# Nanobody edits against the phage PhiH1 repressor protein

The target is the phage PhiH1 repressor protein: MKPADTYILEFMAQTQAKLKPASIALNVPYSPNWVGQRCRELAKRGLLEHDSENGAYTITENGISVAEREIDAGELEDDGDEE

The starting nanobody, numbered sequentially along its chain: EVQLVESGGGLVQPGGSLRLSCAASGVIRSNTAWGWFRQAPGKGREFVATHITYDGDIRTNYADSVKGRFTISRDNAGNSVYLQMNSLRAEDTAVYYCLFMQLLGGYYPFGKAYWGQGTQVTVSS

Computed backbone of the complex, before any changes:
Amino acid sequence: MKPADTYILEFMAQTQAKLKPASIALNVPYSPNWVGQRCRELAKRGLLEHDSENGAYTITENGISVAEREIDAGELEDDGDEE
Amino acid sequence: EVQLVESGGGLVQPGGSLRLSCAASGVIRSNTAWGWFRQAPGKGREFVATHITYDGDIRTNYADSVKGRFTISRDNAGNSVYLQMNSLRAEDTAVYYCLFMQLLGGYYPFGKAYWGQGTQVTVSS
Repeated sequence: MKPADTYILEFMAQTQAKLKPASIALNVPYSPNWVGQRCRELAKRGLLEHDSENGAYTITENGISVAEREIDAGELEDDGDEE
Repeated sequence: EVQLVESGGGLVQPGGSLRLSCAASGVIRSNTAWGWFRQAPGKGREFVATHITYDGDIRTNYADSVKGRFTISRDNAGNSVYLQMNSLRAEDTAVYYCLFMQLLGGYYPFGKAYWGQGTQVTVSS
């Protein structure tokens, strides 16, 4: 996975919206062209779903699972989240 | 832990204006992502606007359908976000949700997302 993939998956999982790459790029620190390339790759891996009618993407169940792992790791801050 | 309180929704005529507010309680660090999303009856959740602050840099972004009519802003203290909605149309009718994410340092772009309860905006003649 590339660094941009984490930003994309986290944003898509937290919003659970249907978004075009250009809209995603407005909300992550990467160019629209790079976001578009990564969205195509993430869809090949089954982490995003492509709606070809609209040129938009939604997150899949597998994509949500990956994003939740990345979000949980980012939230750990050594405070213990086992409670 | 962050709790969000939304307000400002209501019934308005086409061409009218509303200002939505979302206030966060709790500790908020300087790097933030605020957003407004909306969900109309029978449709999925739609992006409306974001306000991102990262290391002093501020970005605001809008969906094409609202660009030029809506403005997202944040107060000086950074604990509230607003959506000024002008030239409202029937298609703007939706429940509007405030989103807040604390941006983490390094390569962790977003902390846990917090959502408001939603505020109804109805545009009807």

All structures and outcomes here come from a prediction model and may not reflect real binding.

## CDR1 beside target F11 and N27

Step 1 is A33L, in the binder's CDR1. The variant looks like a better predicted binder than the starting design. Alanine makes no consistent contact, whereas leucine just reaches target F11 and N27. The longer hydrophobic side chain may fill a little empty space there. A33L is carried forward.

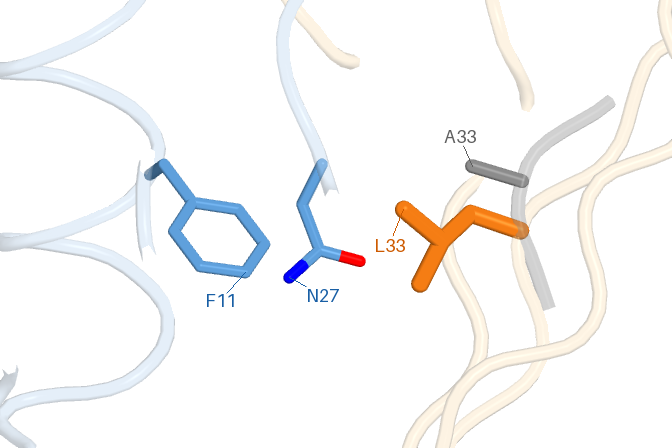
A33L near target F11 and N27, with the old side chain in gray, the new one in orange and target residues in blue. These views use one predicted model apiece and draw its polar contacts as dashes; the discussion ignores those that don't recur across predictions.

## CDR3 and the acidic helices

Step 2 is L104R/Y108S, both in CDR3. As a variant of the running best, it is predicted to be a much stronger binder. Binder L104 has no lasting contact, but arginine lies against target G74 and forms a salt bridge with E75. Binder Y108 only grazes target Y7, while serine hydrogen-bonds to E10. Binder R45 also gains a hydrogen bond to the backbone of target T15.

A positive charge and a small hydroxyl donor both suit an acidic surface, although this step cannot divide the credit. Both edits are kept.

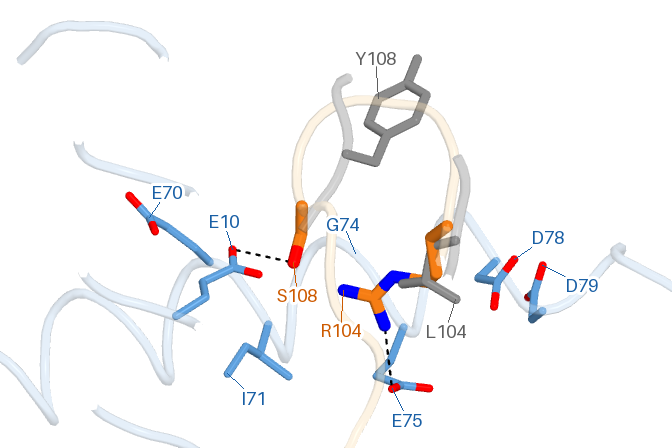
L104R/Y108S with target E10, E70, G74, E75 and D78.

## CDR2 at target L26 and N27

Step 3 is I52N. Incorporating it is expected to reduce affinity sharply. The binder's isoleucine lightly touches target L26 and N27, and asparagine instead hydrogen-bonds to the L26 backbone. These contacts do not explain the loss. Perhaps the new bond fails to repay the cost of stripping water from an amide, or isoleucine helps support CDR2. I52 stays.

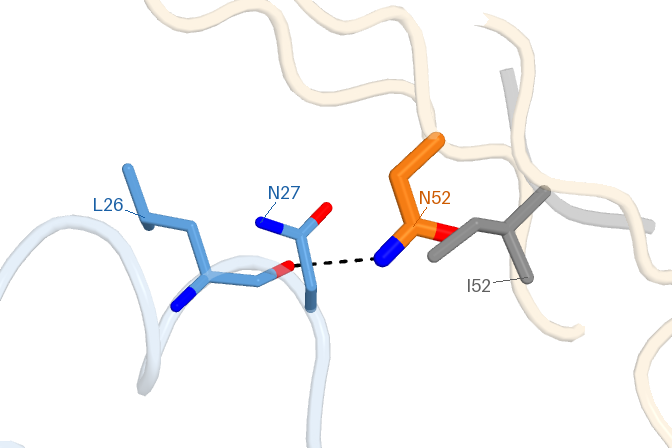
I52N beside target L26 and N27.

## CDR3 along target Y7, E10 and F11

Step 4 is P109V. The variant shows greatly reduced binding in the model. Binder P109 rests against target Y7 and E10, whereas valine only brushes E10. Despite some contacts gained elsewhere, binder R45 loses its bond to target T15, and binder Y107 leaves target E70. Proline's ring probably both fits this surface and holds the loop in shape, so it is retained.

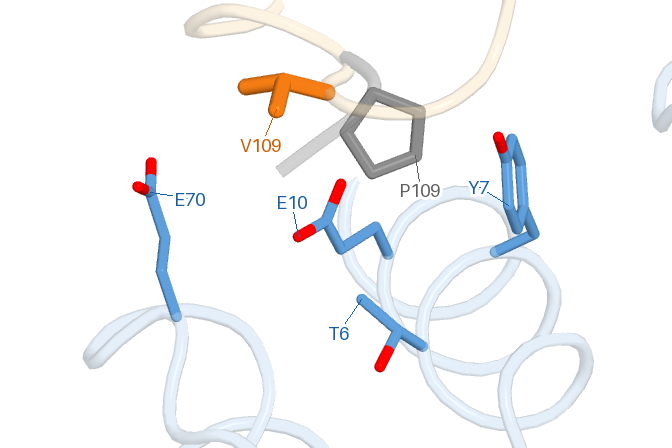
P109V with target T6, Y7, E10 and E70.

Step 5 is L99N/S108N, both in CDR3. With these in place, the binder is predicted to fall far short of the running best. At binder position 99, a faint contact with target T15 becomes a faint one with Q14. N108 loses serine's hydrogen bond to target E10, and the neighboring binder residues Y107 and P109 lose packing. Asparagine can donate hydrogen bonds, but may be the wrong length here. Neither edit is kept.

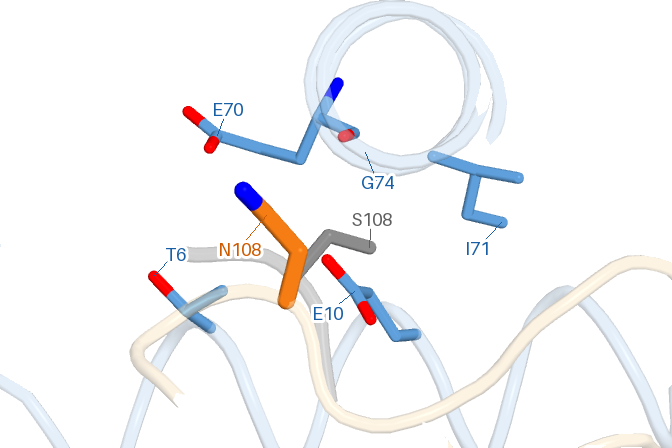
S108N near target E10, E70, I71 and G74.

Step 6 is R29K/S108E, in CDR1 and CDR3 respectively. This variant looks like a far worse predicted binder than the running best. Neither side chain at binder position 29 holds a contact with the target. E108 gives up the bond to target E10 and merely skims Y7. The whole binder shifts, taking its R45 away from target T15 and A17. Repulsion between glutamate and the acidic surface is a plausible cause, though R29K is not tested alone. Both edits are dropped.

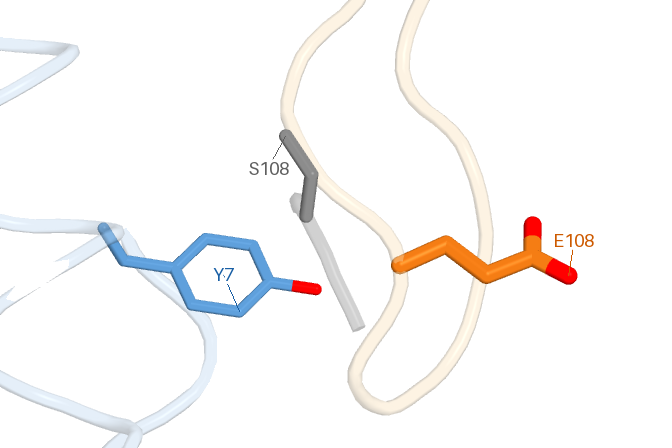
S108E near target Y7, with the old binder laid onto the new pose.

Step 7 is M101S/P109A, both in CDR3. As a variant of the running best, it is predicted to bind far more weakly. Before the edits, binder M101 lies against target F11 and Q14, and P109 against Y7 and E10. Afterward, the model cannot place the binder reliably, so there are no new contacts to interpret. Shrinking both side chains presumably removes too much nonpolar contact. The running best stands.

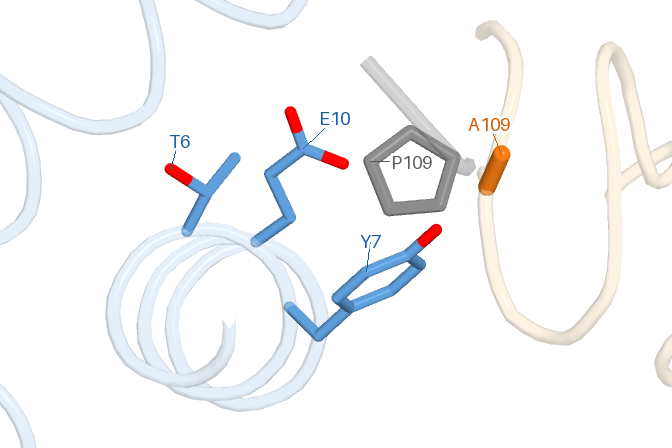
P109A with target T6, Y7 and E10.

## CDR3 between the target's first helix and acidic tail

Step 8 is Q102K/Y107P. Incorporating the pair is expected to boost affinity. Binder Q102 has no regular partner, while lysine forms a salt bridge with target E82. P107 gives up tyrosine's packing against target E70 and only grazes T6 and E10. However, binder S108 now also bonds to the E70 backbone, binder F110 reaches target V28, and binder K112 settles against target E75.

Lysine complements the acidic tail, and proline may steady the loop so that its neighbors fit better. Their separate shares are unknown, and both are carried forward.

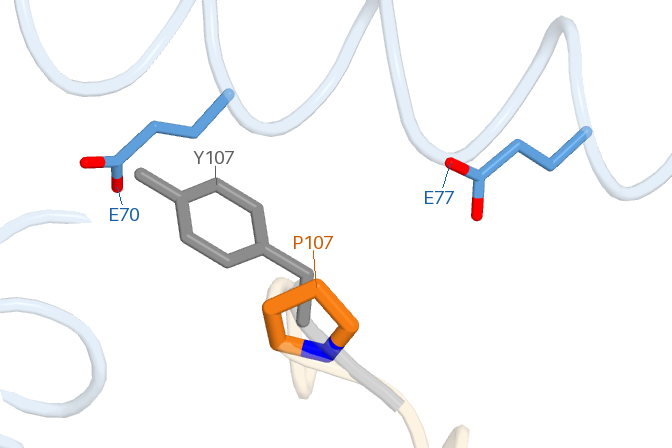
Y107P with target E70 and E77.

Step 9 is P107L/F110N. The variant shows much poorer binding in the model. Binder F110 is central, contacting target Y7, E10, F11 and V28 while its backbone hydrogen-bonds to E10. Asparagine makes only a slight contact with Q14. L107 finds target P29, but binder S108 loses its bond to target E70, and binder R45 leaves target T15 and A17. A small amide is probably a poor substitute for a ring on this aromatic patch, though removing proline may also contribute. Neither edit is adopted.

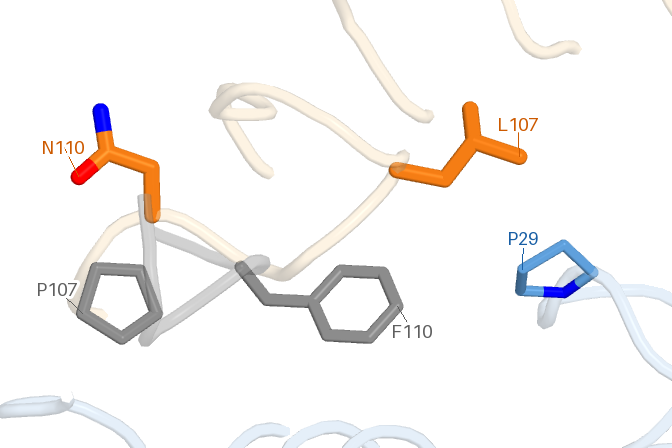
P107L/F110N with target P29, the old binder being laid onto the new pose.

## CDR3 across target Q14 and E75

Step 10 is G111I/K112R. With these in place, the binder is predicted to underperform the running best by a wide margin. The backbone of binder G111 hydrogen-bonds to target Q14, and isoleucine loses that bond. R112 trades lysine's packing and backbone bond to target E75 for a salt bridge with the same residue. Meanwhile, binder K102 and R104 lose their bridges to target E82 and E75. The new ion pair thus comes at the expense of existing ones, and the edits are discarded.

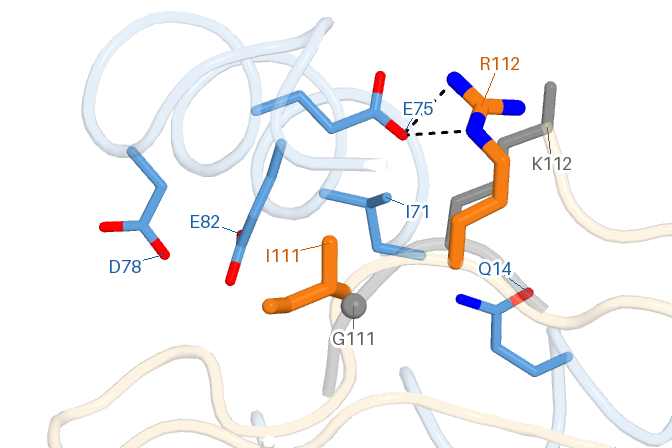
G111I/K112R with target Q14, I71, E75, D78 and E82.

Step 11 is G111F alone. The variant looks like a far worse predicted binder than the running best. Phenylalanine lies against target E75 and D78, but the backbone bond to Q14 disappears again, as does the salt bridge from binder R104 to E75. Both bulky replacements break these same interactions, suggesting that glycine lets the loop approach Q14 closely without crowding the acidic residues. G111 stays.

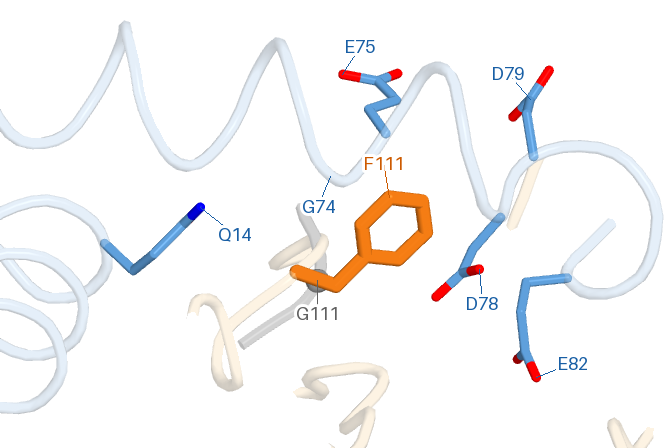
G111F with target Q14, G74, E75 and D78.

## CDR3 around target E10, F11 and G74

Step 12 is M101Q/P109K. As a variant of the running best, it is predicted to be a much weaker binder. Binder M101 and P109 normally cover target F11 and Q14, and Y7 and E10, respectively. With the edits, the model finds no dependable binding arrangement. Long polar side chains do no better than the small ones of step 7, which suggests that nonpolar fit matters here, even with target E10 close enough to attract a lysine. Both edits are rejected.

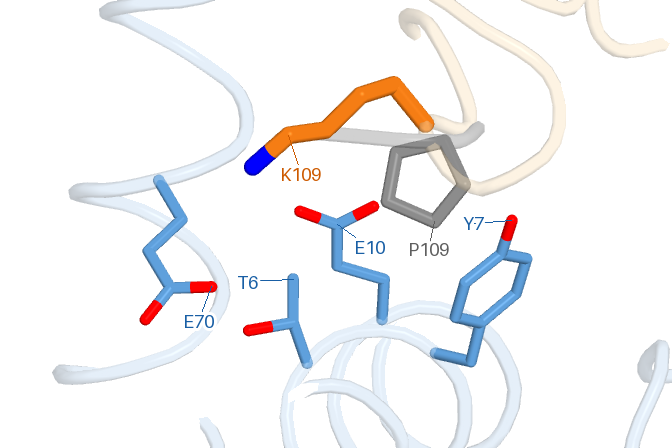
P109K with target T6, Y7, E10 and E70.

Step 13 is S108G. Incorporating it is expected to reduce affinity. Binder S108 hydrogen-bonds to target E10 and to the backbone of E70, and also fits against E70. Glycine bonds to E10 through its backbone but loses the E70 contacts. This single edit supports a role for serine's side chain, probably in linking the two target helices. The drop is milder than with the paired edits that put asparagine or glutamate here, but S108 is retained.

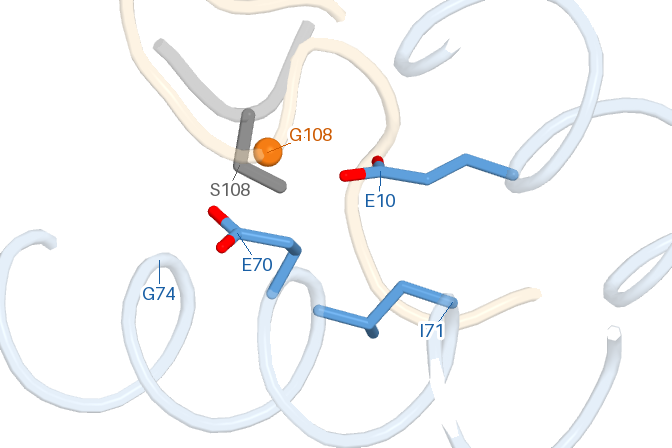
S108G with target E10, E70, I71 and G74.

## The start and end of CDR3 and the target's C-terminal helix

Step 14 is L99Y/R104Y. The variant shows greatly reduced binding in the model. Binder Y99 gains packing against target F11, where leucine only grazes T15. Y104, however, loses arginine's contact with target G74 and its salt bridges to E75 and D78. Binder K102 also parts from target E82, and binder R45 from target A17 and K18. The added aromatic contact apparently cannot offset these losses, and neither edit is kept.

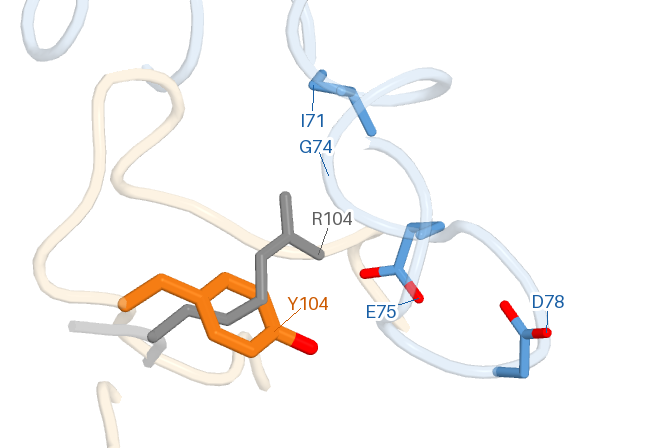
R104Y with target I71, G74, E75 and D78.

Step 15 is R104A/S108M. With these in place, the binder is predicted to lag far behind the running best. Binder A104 no longer holds any contact with the target. M108 lies against target E10 and E70 but lacks serine's hydrogen bonds, and binder K102 again loses its salt bridge. The edits cannot be separated, but together they suggest that this acidic surface needs polar partners more than added nonpolar contact. The running best is unchanged.

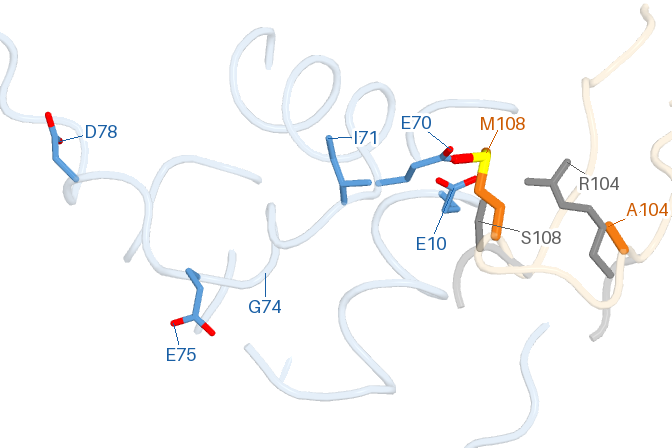
R104A/S108M with target E10, E70, G74, E75 and D78.

Step 16 is L99T/K112P. This variant looks like a better predicted binder than the running best. Binder T99 gives up leucine's marginal contact with target T15. P112 loses lysine's backbone bond to target E75, as proline has no amide hydrogen to donate, but it rests against both I71 and E75. Its ring may suit the hydrophobic I71 and stiffen the loop, although threonine could also help indirectly. Both edits are kept.

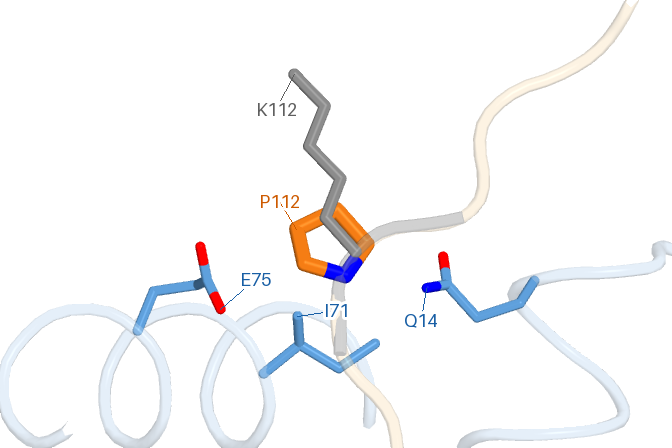
K112P with target Q14, I71 and E75.

## What the target favors

The best design overall carries A33L/L99T/Q102K/L104R/Y107P/Y108S/K112P. It is predicted to bind far better than the starting nanobody, and the model is confident of its interface.

Its sequence is: EVQLVESGGGLVQPGGSLRLSCAASGVIRSNTLWGWFRQAPGKGREFVATHITYDGDIRTNYADSVKGRFTISRDNAGNSVYLQMNSLRAEDTAVYYCTFMKLRGGPSPFGPAYWGQGTQVTVSS

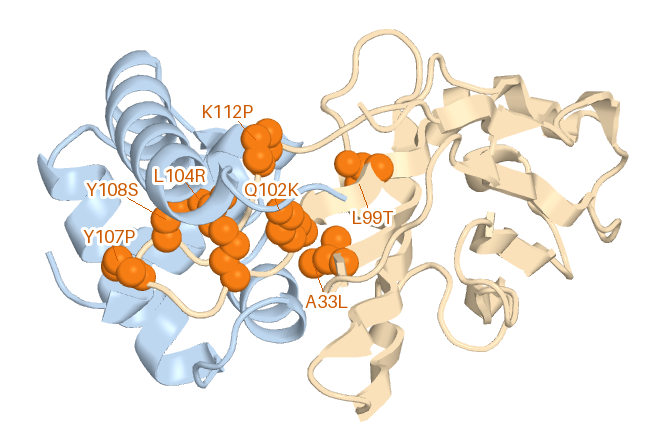
The final complex, with the target in pale blue, the binder in pale orange and side chains that differ from the start as orange spheres.

The predictions favor nonpolar side chains over target Y7 and F11, supplied by binder M101, P109 and the aromatic F110. They favor a small hydroxyl at binder position 108, between target E10 and E70, and glycine at 111, whose backbone bonds to target Q14. Positive charges suit the acidic C-terminal region: in the final model, binder R104 pairs with target E75, and binder K102 with target D78. Prolines at binder positions 107 and 112 accompany predicted gains, though neither is tested alone.

Outside CDR3, the predictions prefer leucine to alanine at binder position 33 and isoleucine to asparagine at 52. Binder F37, R45 and W115 hold the target's Q14 to K18 stretch, while binder F47, T50 and N61 hold target L26 and N27. These residues are never edited, so their best chemistry remains open.

The predictions argue against bulk at binder position 111, larger or acidic side chains at 108, and loss of the charge at 104 or the nonpolar contacts at 101, 109 and 110. A new hydrogen bond or salt bridge is not enough in itself, especially when it displaces interactions the loop already makes.